# A minibinder against a DUF5655 domain-containing protein

Target, a DUF5655 domain-containing protein: MVIADYFKSIENLLSNSKLIADKTIDFKEFSRDEGMVTGRLLFFGGFTLNFMEYILIEQQRPKYRFNLSDSKAKLIFRYDNASHHKEIPTFPHHKHLGTQVKPSEEVGLEEVISEIEIMILTESNRQC

Starting binder: DEKLELYKSIYKFAKKNGYYKLASALEYALKNYEKSIKDPNFSEEDKDFFFDLMEELVKYNLQ

Predicted starting complex, target first:
Amino acid sequence: MVIADYFKSIENLLSNSKLIADKTIDFKEFSRDEGMVTGRLLFFGGFTLNFMEYILIEQQRPKYRFNLSDSKAKLIFRYDNASHHKEIPTFPHHKHLGTQVKPSEEVGLEEVISEIEIMILTESNRQC
Amino acid sequence: DEKLELYKSIYKFAKKNGYYKLASALEYALKNYEKSIKDPNFSEEDKDFFFDLMEELVKYNLQ
């Protein structure tokens, strides 16, 4: 209900992941109902997620960004809602794959972590 | 560049005139921007995100 409850939910989410090798998380409370989270997650396999969320409790997040990079620091995907791609049916929400911008529903940290973990597990099963 | 100097000016104004919640929010965003531009992956999309973020912070923290 308050920003501190949201921050605790993020801590619980991250503590439950088995594929996160290292994390740096910064929580900034502006008021009881407003804050930001900034984070860097290192996954097994060398993938790094850099993310930032601006949160207004009981309202939609005004801004979010999730950048996933590989072990060579090459961008794999980006989710964000910057007001840049008005042509996309899901505006302002969109996904970047390489140089392509694609429609995307709004995503949260849990969905993005799940996508990364599925990607990692799929690569470990590439044996035919 | 022009937008960065704009938001630095708004930060200084807020701090001088007692808008401490806005000043704190902009300080946090500006510090994260300064750190992020050192990343070799920093792109125009990242720059746009930060200035969109700062615009939203001003909107919701002007009271």

Every structure and outcome described here came from computational prediction, and no binding was measured.

## Helices 2 and 3 against the target's strands

Trial 1 combined Tyr28Val and Leu57Lys. The binder's Tyr28 had hydrogen-bonded to the target's Asp26 and Thr38 and lain against Lys28, Phe30 and Met36, while binder Leu57 rested on target Tyr54. Predicted affinity decreased sharply, and the variant could not be placed with confidence. Removing a broad ring and putting a charge at a nonpolar contact could each have been responsible. The starting design remained the baseline, the best design so far.

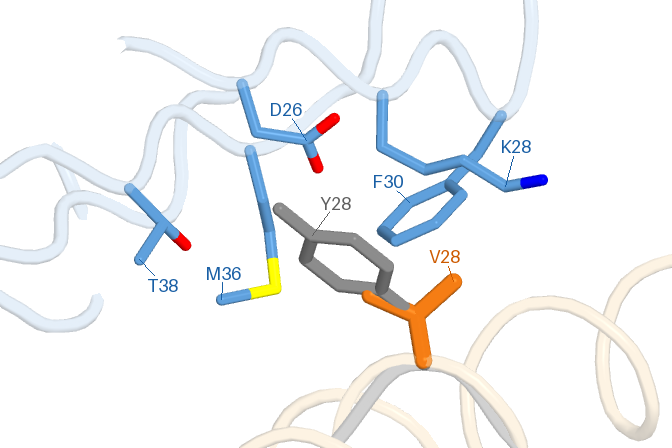
Tyr28Val, laid onto the earlier pose, near target Asp26, Lys28, Phe30, Met36 and Thr38, with the old side chain gray, the new one orange and target residues blue. Here and below, any dashes link polar atoms that lie close in one sampled model; the text follows the consensus of the predictions, so the two can differ.

Trial 2 made the swap Asp48Leu in helix 3, where the aspartate had hydrogen-bonded to the target's loop residue His84. Predicted affinity decreased. Leucine still touched the histidine but could not hydrogen-bond to it, suggesting that this site preferred a polar partner. Farther away, the binder's Lys21 and Tyr28 also lost polar contacts.

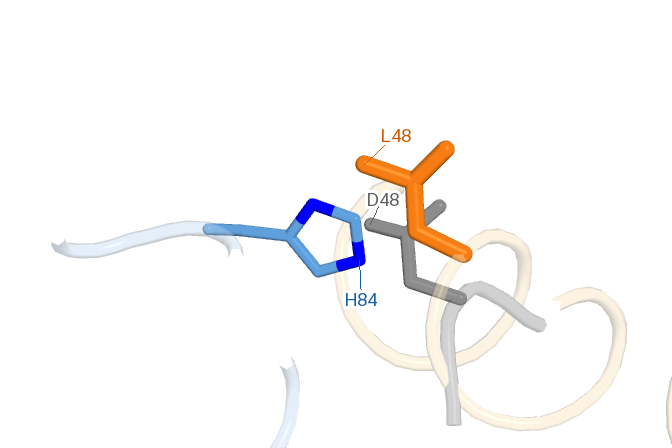
Asp48Leu beside target His84.

Trial 3 paired Ala25Trp with Leu57Ile, changing the binder's contacts with target Phe30 and Tyr54, respectively. The result was a large decrease in predicted affinity, with no reliable binding arrangement. Tryptophan may have been too large for a space that alanine had filled, although the branched isoleucine, less suited to a helix, could also have contributed.

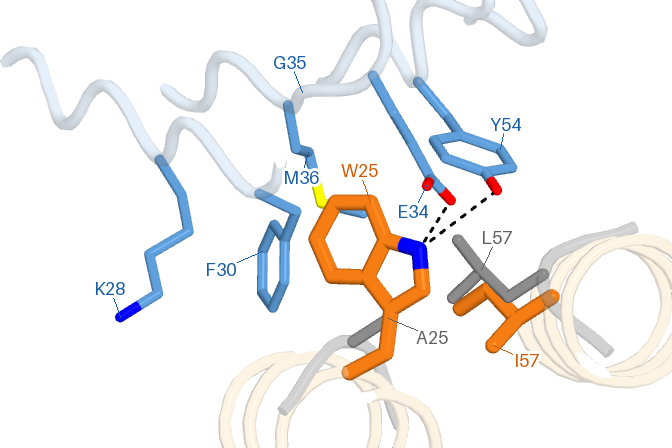
Ala25Trp and Leu57Ile near target Phe30, Met36 and Tyr54.

Trial 4 introduced Glu45Asp and Glu56Thr. Binder Glu45 had touched target Arg78 and hydrogen-bonded to His96, close to the like-charged Asp80; binder Glu56 had lain along target Tyr54, Pro62 and Lys63. Predicted affinity was essentially unchanged. Asp45 hydrogen-bonded to target His84 and His85 instead, and Thr56 still reached Tyr54 and Lys63. New contacts may have offset lost ones, and neither swap was kept.

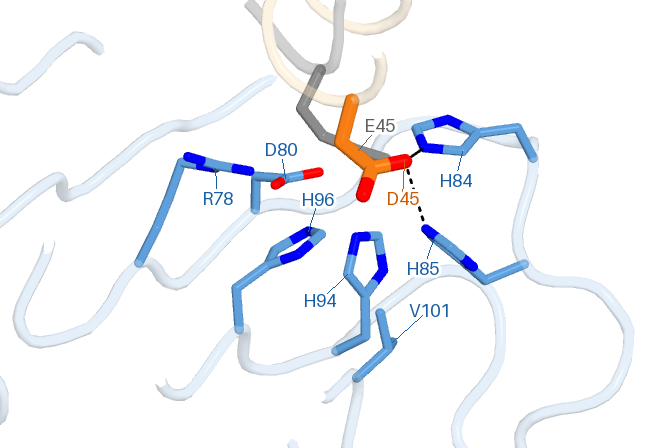
Glu45Asp among target Arg78, Asp80, His84, His85 and His96.

Trial 5, Tyr28Phe, removed only the hydroxyl through which the binder's tyrosine had bonded to target Asp26 and Thr38. This decreased predicted affinity. The ring now lay on target Met36, Thr38 and Met52, away from Asp26, Lys28 and Phe30. The hydroxyl probably helped hold it in position, as well as supplying hydrogen bonds.

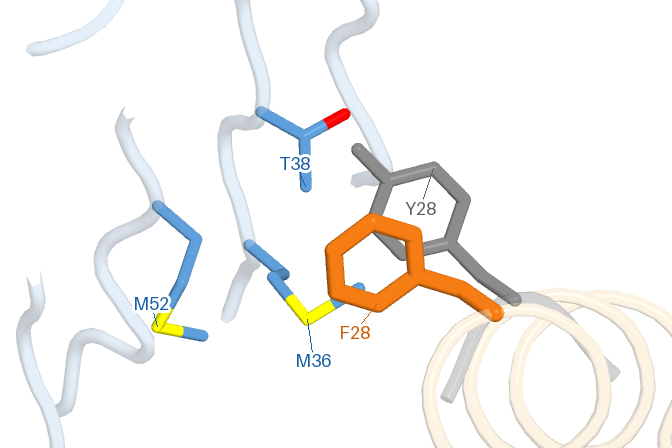
Tyr28Phe, with the old binder laid onto the new pose, near target Met36, Thr38 and Met52.

## Contacts with the target's loops

Trial 6 tested Asp48Tyr, again replacing the binder's hydrogen-bond partner for target His84. A decrease in predicted affinity followed. Tyrosine leaned on the histidine without bonding to it, and the binder's Lys21 and Tyr28 shifted as in trial 2. Neither an aliphatic nor an aromatic replacement matched aspartate, so a small acidic group seemed better suited here.

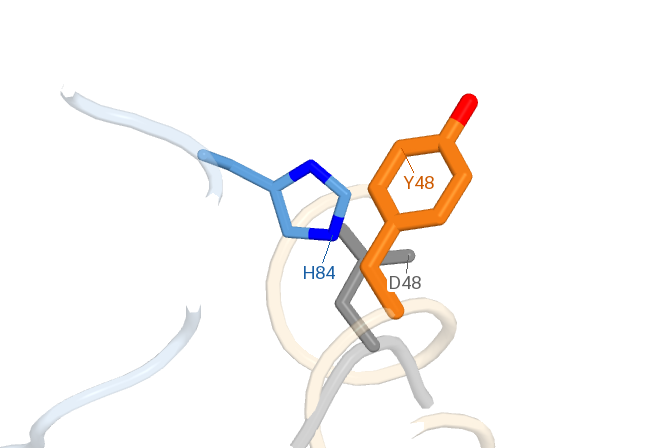
Asp48Tyr beside target His84.

Trial 7 made the swap Asn41Leu in the binder's loop, where asparagine had touched target Ala73 and hydrogen-bonded to its backbone. Predicted affinity increased. Leucine gave up the bond but stayed against Ala73. A hydrogen bond at an exposed edge competes with water and may be worth little, so covering the alanine with a nonpolar group was plausibly more useful. This variant became the baseline.

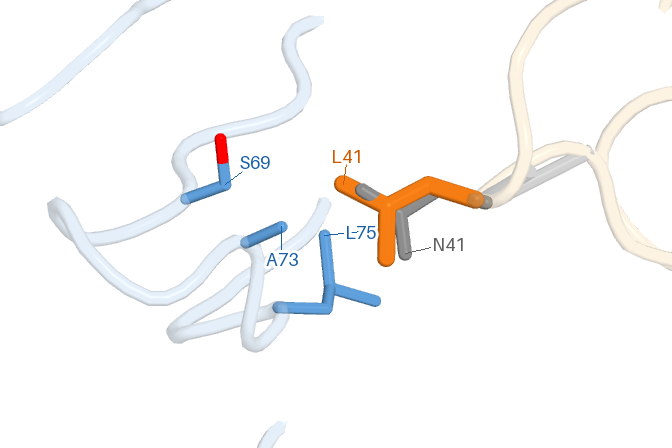
Asn41Leu near target Ser69, Ala73 and Leu75.

## Helix 3 and the aromatic and basic side chains of the sheet

Trial 8 applied Leu57Tyr to the binder leucine that rested on target Tyr54. Predicted affinity decreased steeply. The new ring reached target Phe30 as well as Tyr54, but binder Asn61 lost its hydrogen bond to target Glu34, and binder Phe50 left target Arg65. A bulky, rigid ring may have disturbed the seating of the helix, despite touching more of the target.

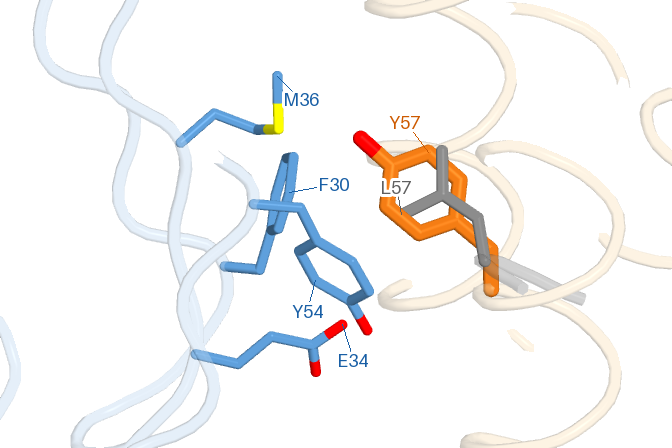
Leu57Tyr near target Phe30, Glu34, Met36 and Tyr54.

In trial 9, Phe50Ser replaced a binder ring that had lain against target Met52 and Arg65. The swap decreased predicted affinity. Serine made no lasting contact with the target. Although binder Leu53 now reached Met52, it apparently could not replace the nonpolar cover that phenylalanine had provided.

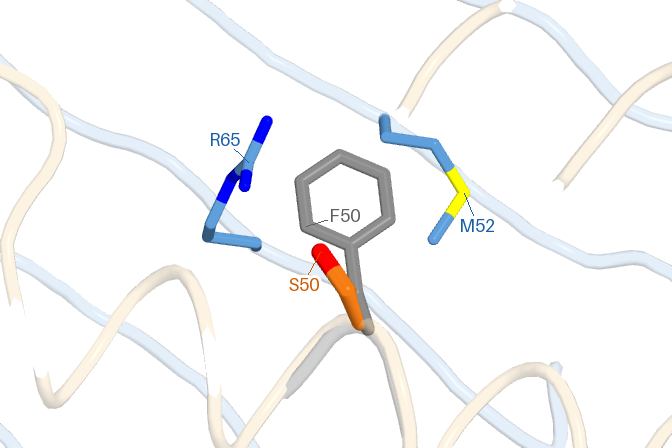
Phe50Ser near target Met52 and Arg65.

Trial 10 tested Asp46Ser. The binder's aspartate had formed salt bridges with target Arg65 and Arg78 and a hydrogen bond with Asn67. Predicted affinity decreased, and the serine was left with only a hydrogen bond to Arg65. A carboxylate can pair with neighboring arginines through both charge and hydrogen bonding, which a neutral hydroxyl was unlikely to match.

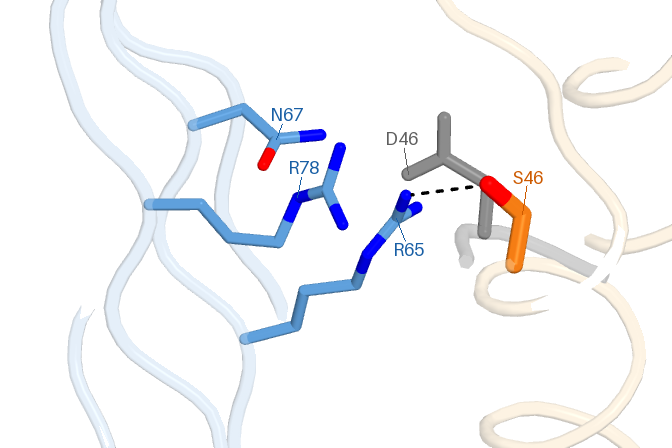
Asp46Ser near target Arg65, Asn67 and Arg78.

## Both helices along the sheet

Trial 11 combined Tyr28Phe with Glu45Thr. In the baseline, binder Tyr28 bonded to target Asp26 and Thr38, and binder Glu45 lay against target Arg78 and His96. The decrease in predicted affinity was large. Phe28 kept the ring's packing but lost its hydrogen bonds, while Thr45 touched only Arg78. Tyr28Phe alone had cost less, hinting that threonine added to the loss, though that comparison involved an earlier baseline.

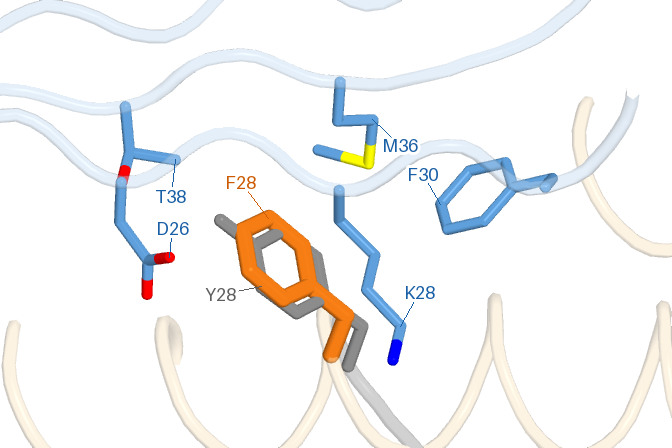
Tyr28Phe near target Asp26, Lys28, Phe30, Met36 and Thr38.

Trial 12 made the swap Lys21Ile in helix 2, where lysine had lain on target Phe30 and formed a salt bridge with Glu34. An increase in predicted affinity resulted. Isoleucine kept only the Phe30 contact. The exposed salt bridge had probably contributed little, and a compact hydrocarbon may have suited the aromatic ring better than a flexible, charged chain. Ile21 joined Leu41 in the baseline.

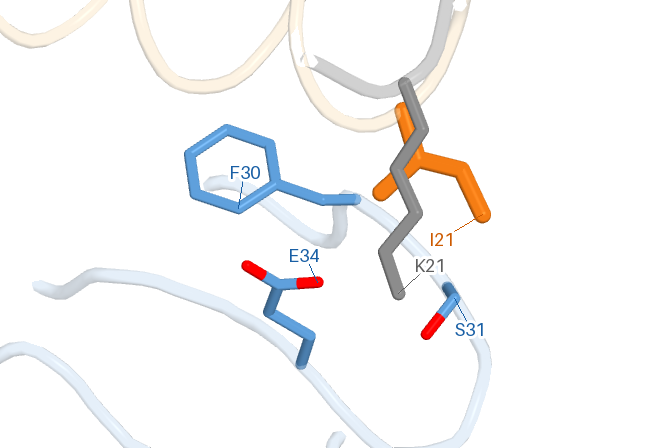
Lys21Ile near target Phe30, Ser31 and Glu34.

Trial 13, Leu53Phe, enlarged a binder residue that sat against target Met36, Tyr54 and Lys63. Predicted affinity decreased. Phenylalanine kept Met36 and Tyr54 and exchanged Lys63 for Met52, but the binder's Tyr28, Asn32 and Asp52 each lost some packing against the target. The ring likely crowded a space that leucine already fitted.

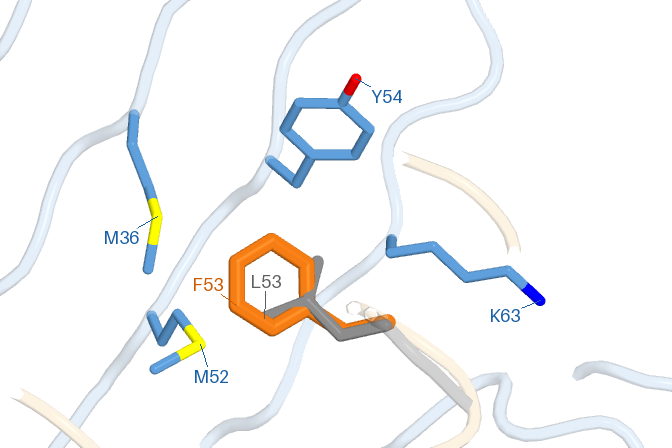
Leu53Phe among target Met36, Met52, Tyr54 and Lys63.

Trial 14 paired Leu57Met with Asn61His near the end of helix 3, where leucine had touched target Tyr54 and asparagine had hydrogen-bonded to target Glu34. Together they increased predicted affinity. Met57 stayed on Tyr54, His61 both bonded to Glu34 and lay against it, and binder Ile21 gained contact with target Ser31. Methionine's flexibility or histidine's broader surface could have helped, but their effects were not separated. Both swaps entered the baseline.

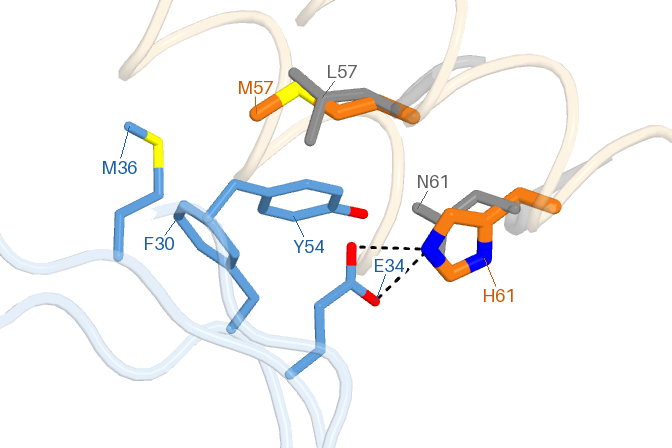
Leu57Met and Asn61His near target Phe30, Glu34, Met36 and Tyr54.

## The margins of helix 2

Trial 15 tested Ser24Gln, at a binder position that only grazed target Lys28 and Phe30. Predicted affinity held about level. Glutamine merely brushed target Glu29 and Phe30, so the longer side chain apparently found no useful partner. Serine was retained.

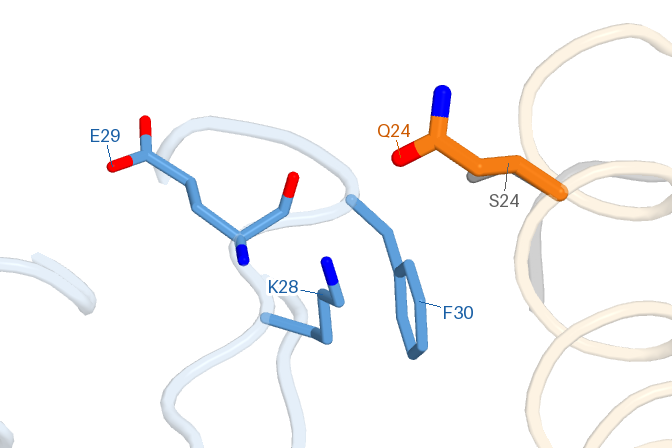
Ser24Gln near target Lys28, Glu29 and Phe30.

Trial 16 made the swap Asn32Leu, where the binder's asparagine had rested on target Met52. There was no appreciable change in predicted affinity. Leucine touched the same methionine, and the contacts did not explain why a more nonpolar partner brought no gain. The baseline stood.

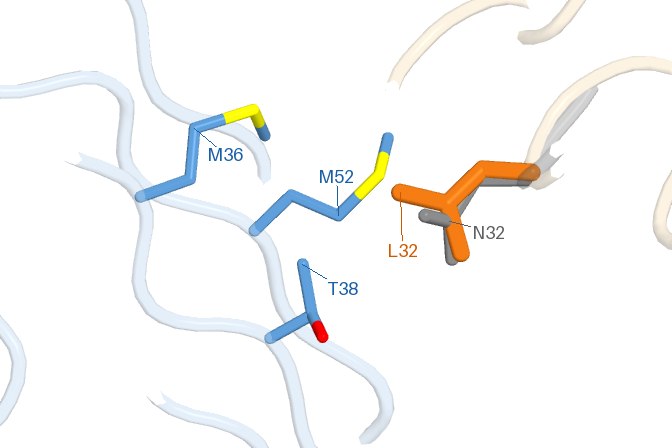
Asn32Leu near target Met36, Thr38 and Met52.

## What the target wants from a binder

The best design came from trial 14 and carried Lys21Ile, Asn41Leu, Leu57Met and Asn61His. Its predicted affinity was far higher than that of the starting design, and its interface was modelled with confidence.

Final binder: DEKLELYKSIYKFAKKNGYYILASALEYALKNYEKSIKDPLFSEEDKDFFFDLMEEMVKYHLQ

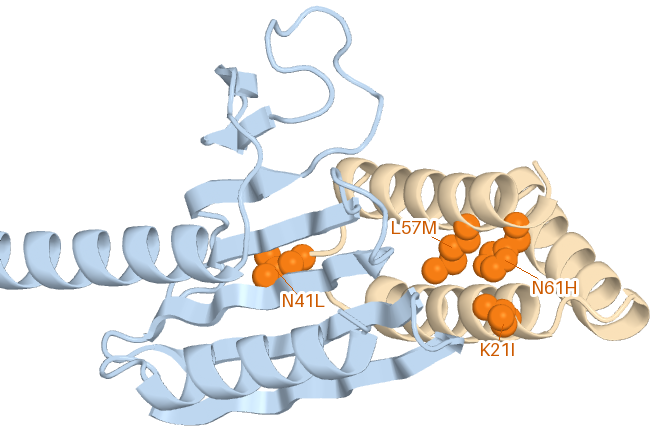
The whole final complex, with the target pale blue, the binder pale orange and the side chains that differ from the start shown as orange spheres.

The predictions favored a closely fitted nonpolar center. On the binder, this meant phenylalanine at 50 over target Met52, leucine at 53 against Met36 and Tyr54, and methionine at 57 on Tyr54, paired with histidine at 61 beside Glu34. Binder Phe49 and Asp52 also engaged the target around Lys63, but were never varied.

The favored polar anchors were the binder's Tyr28, with its hydroxyl at target Asp26 and Thr38, and Asp46, between target Arg65 and Arg78. Aspartate was also preferred at 48, although its hydrogen bond to target His84 was absent from the final model. At the edges, nonpolar side chains at binder positions 21 and 41, against target Phe30 and Ala73, outperformed the original polar ones, while the swaps at 24 and 32 made little difference.

The predictions argued against removing the hydroxyl at binder position 28, the charge at 46 or the ring at 50, against leucine or tyrosine at 48, and against aromatic bulk at 53 or 57. Tryptophan at 25 and threonine at 45 also looked risky, though each was tested only alongside another swap.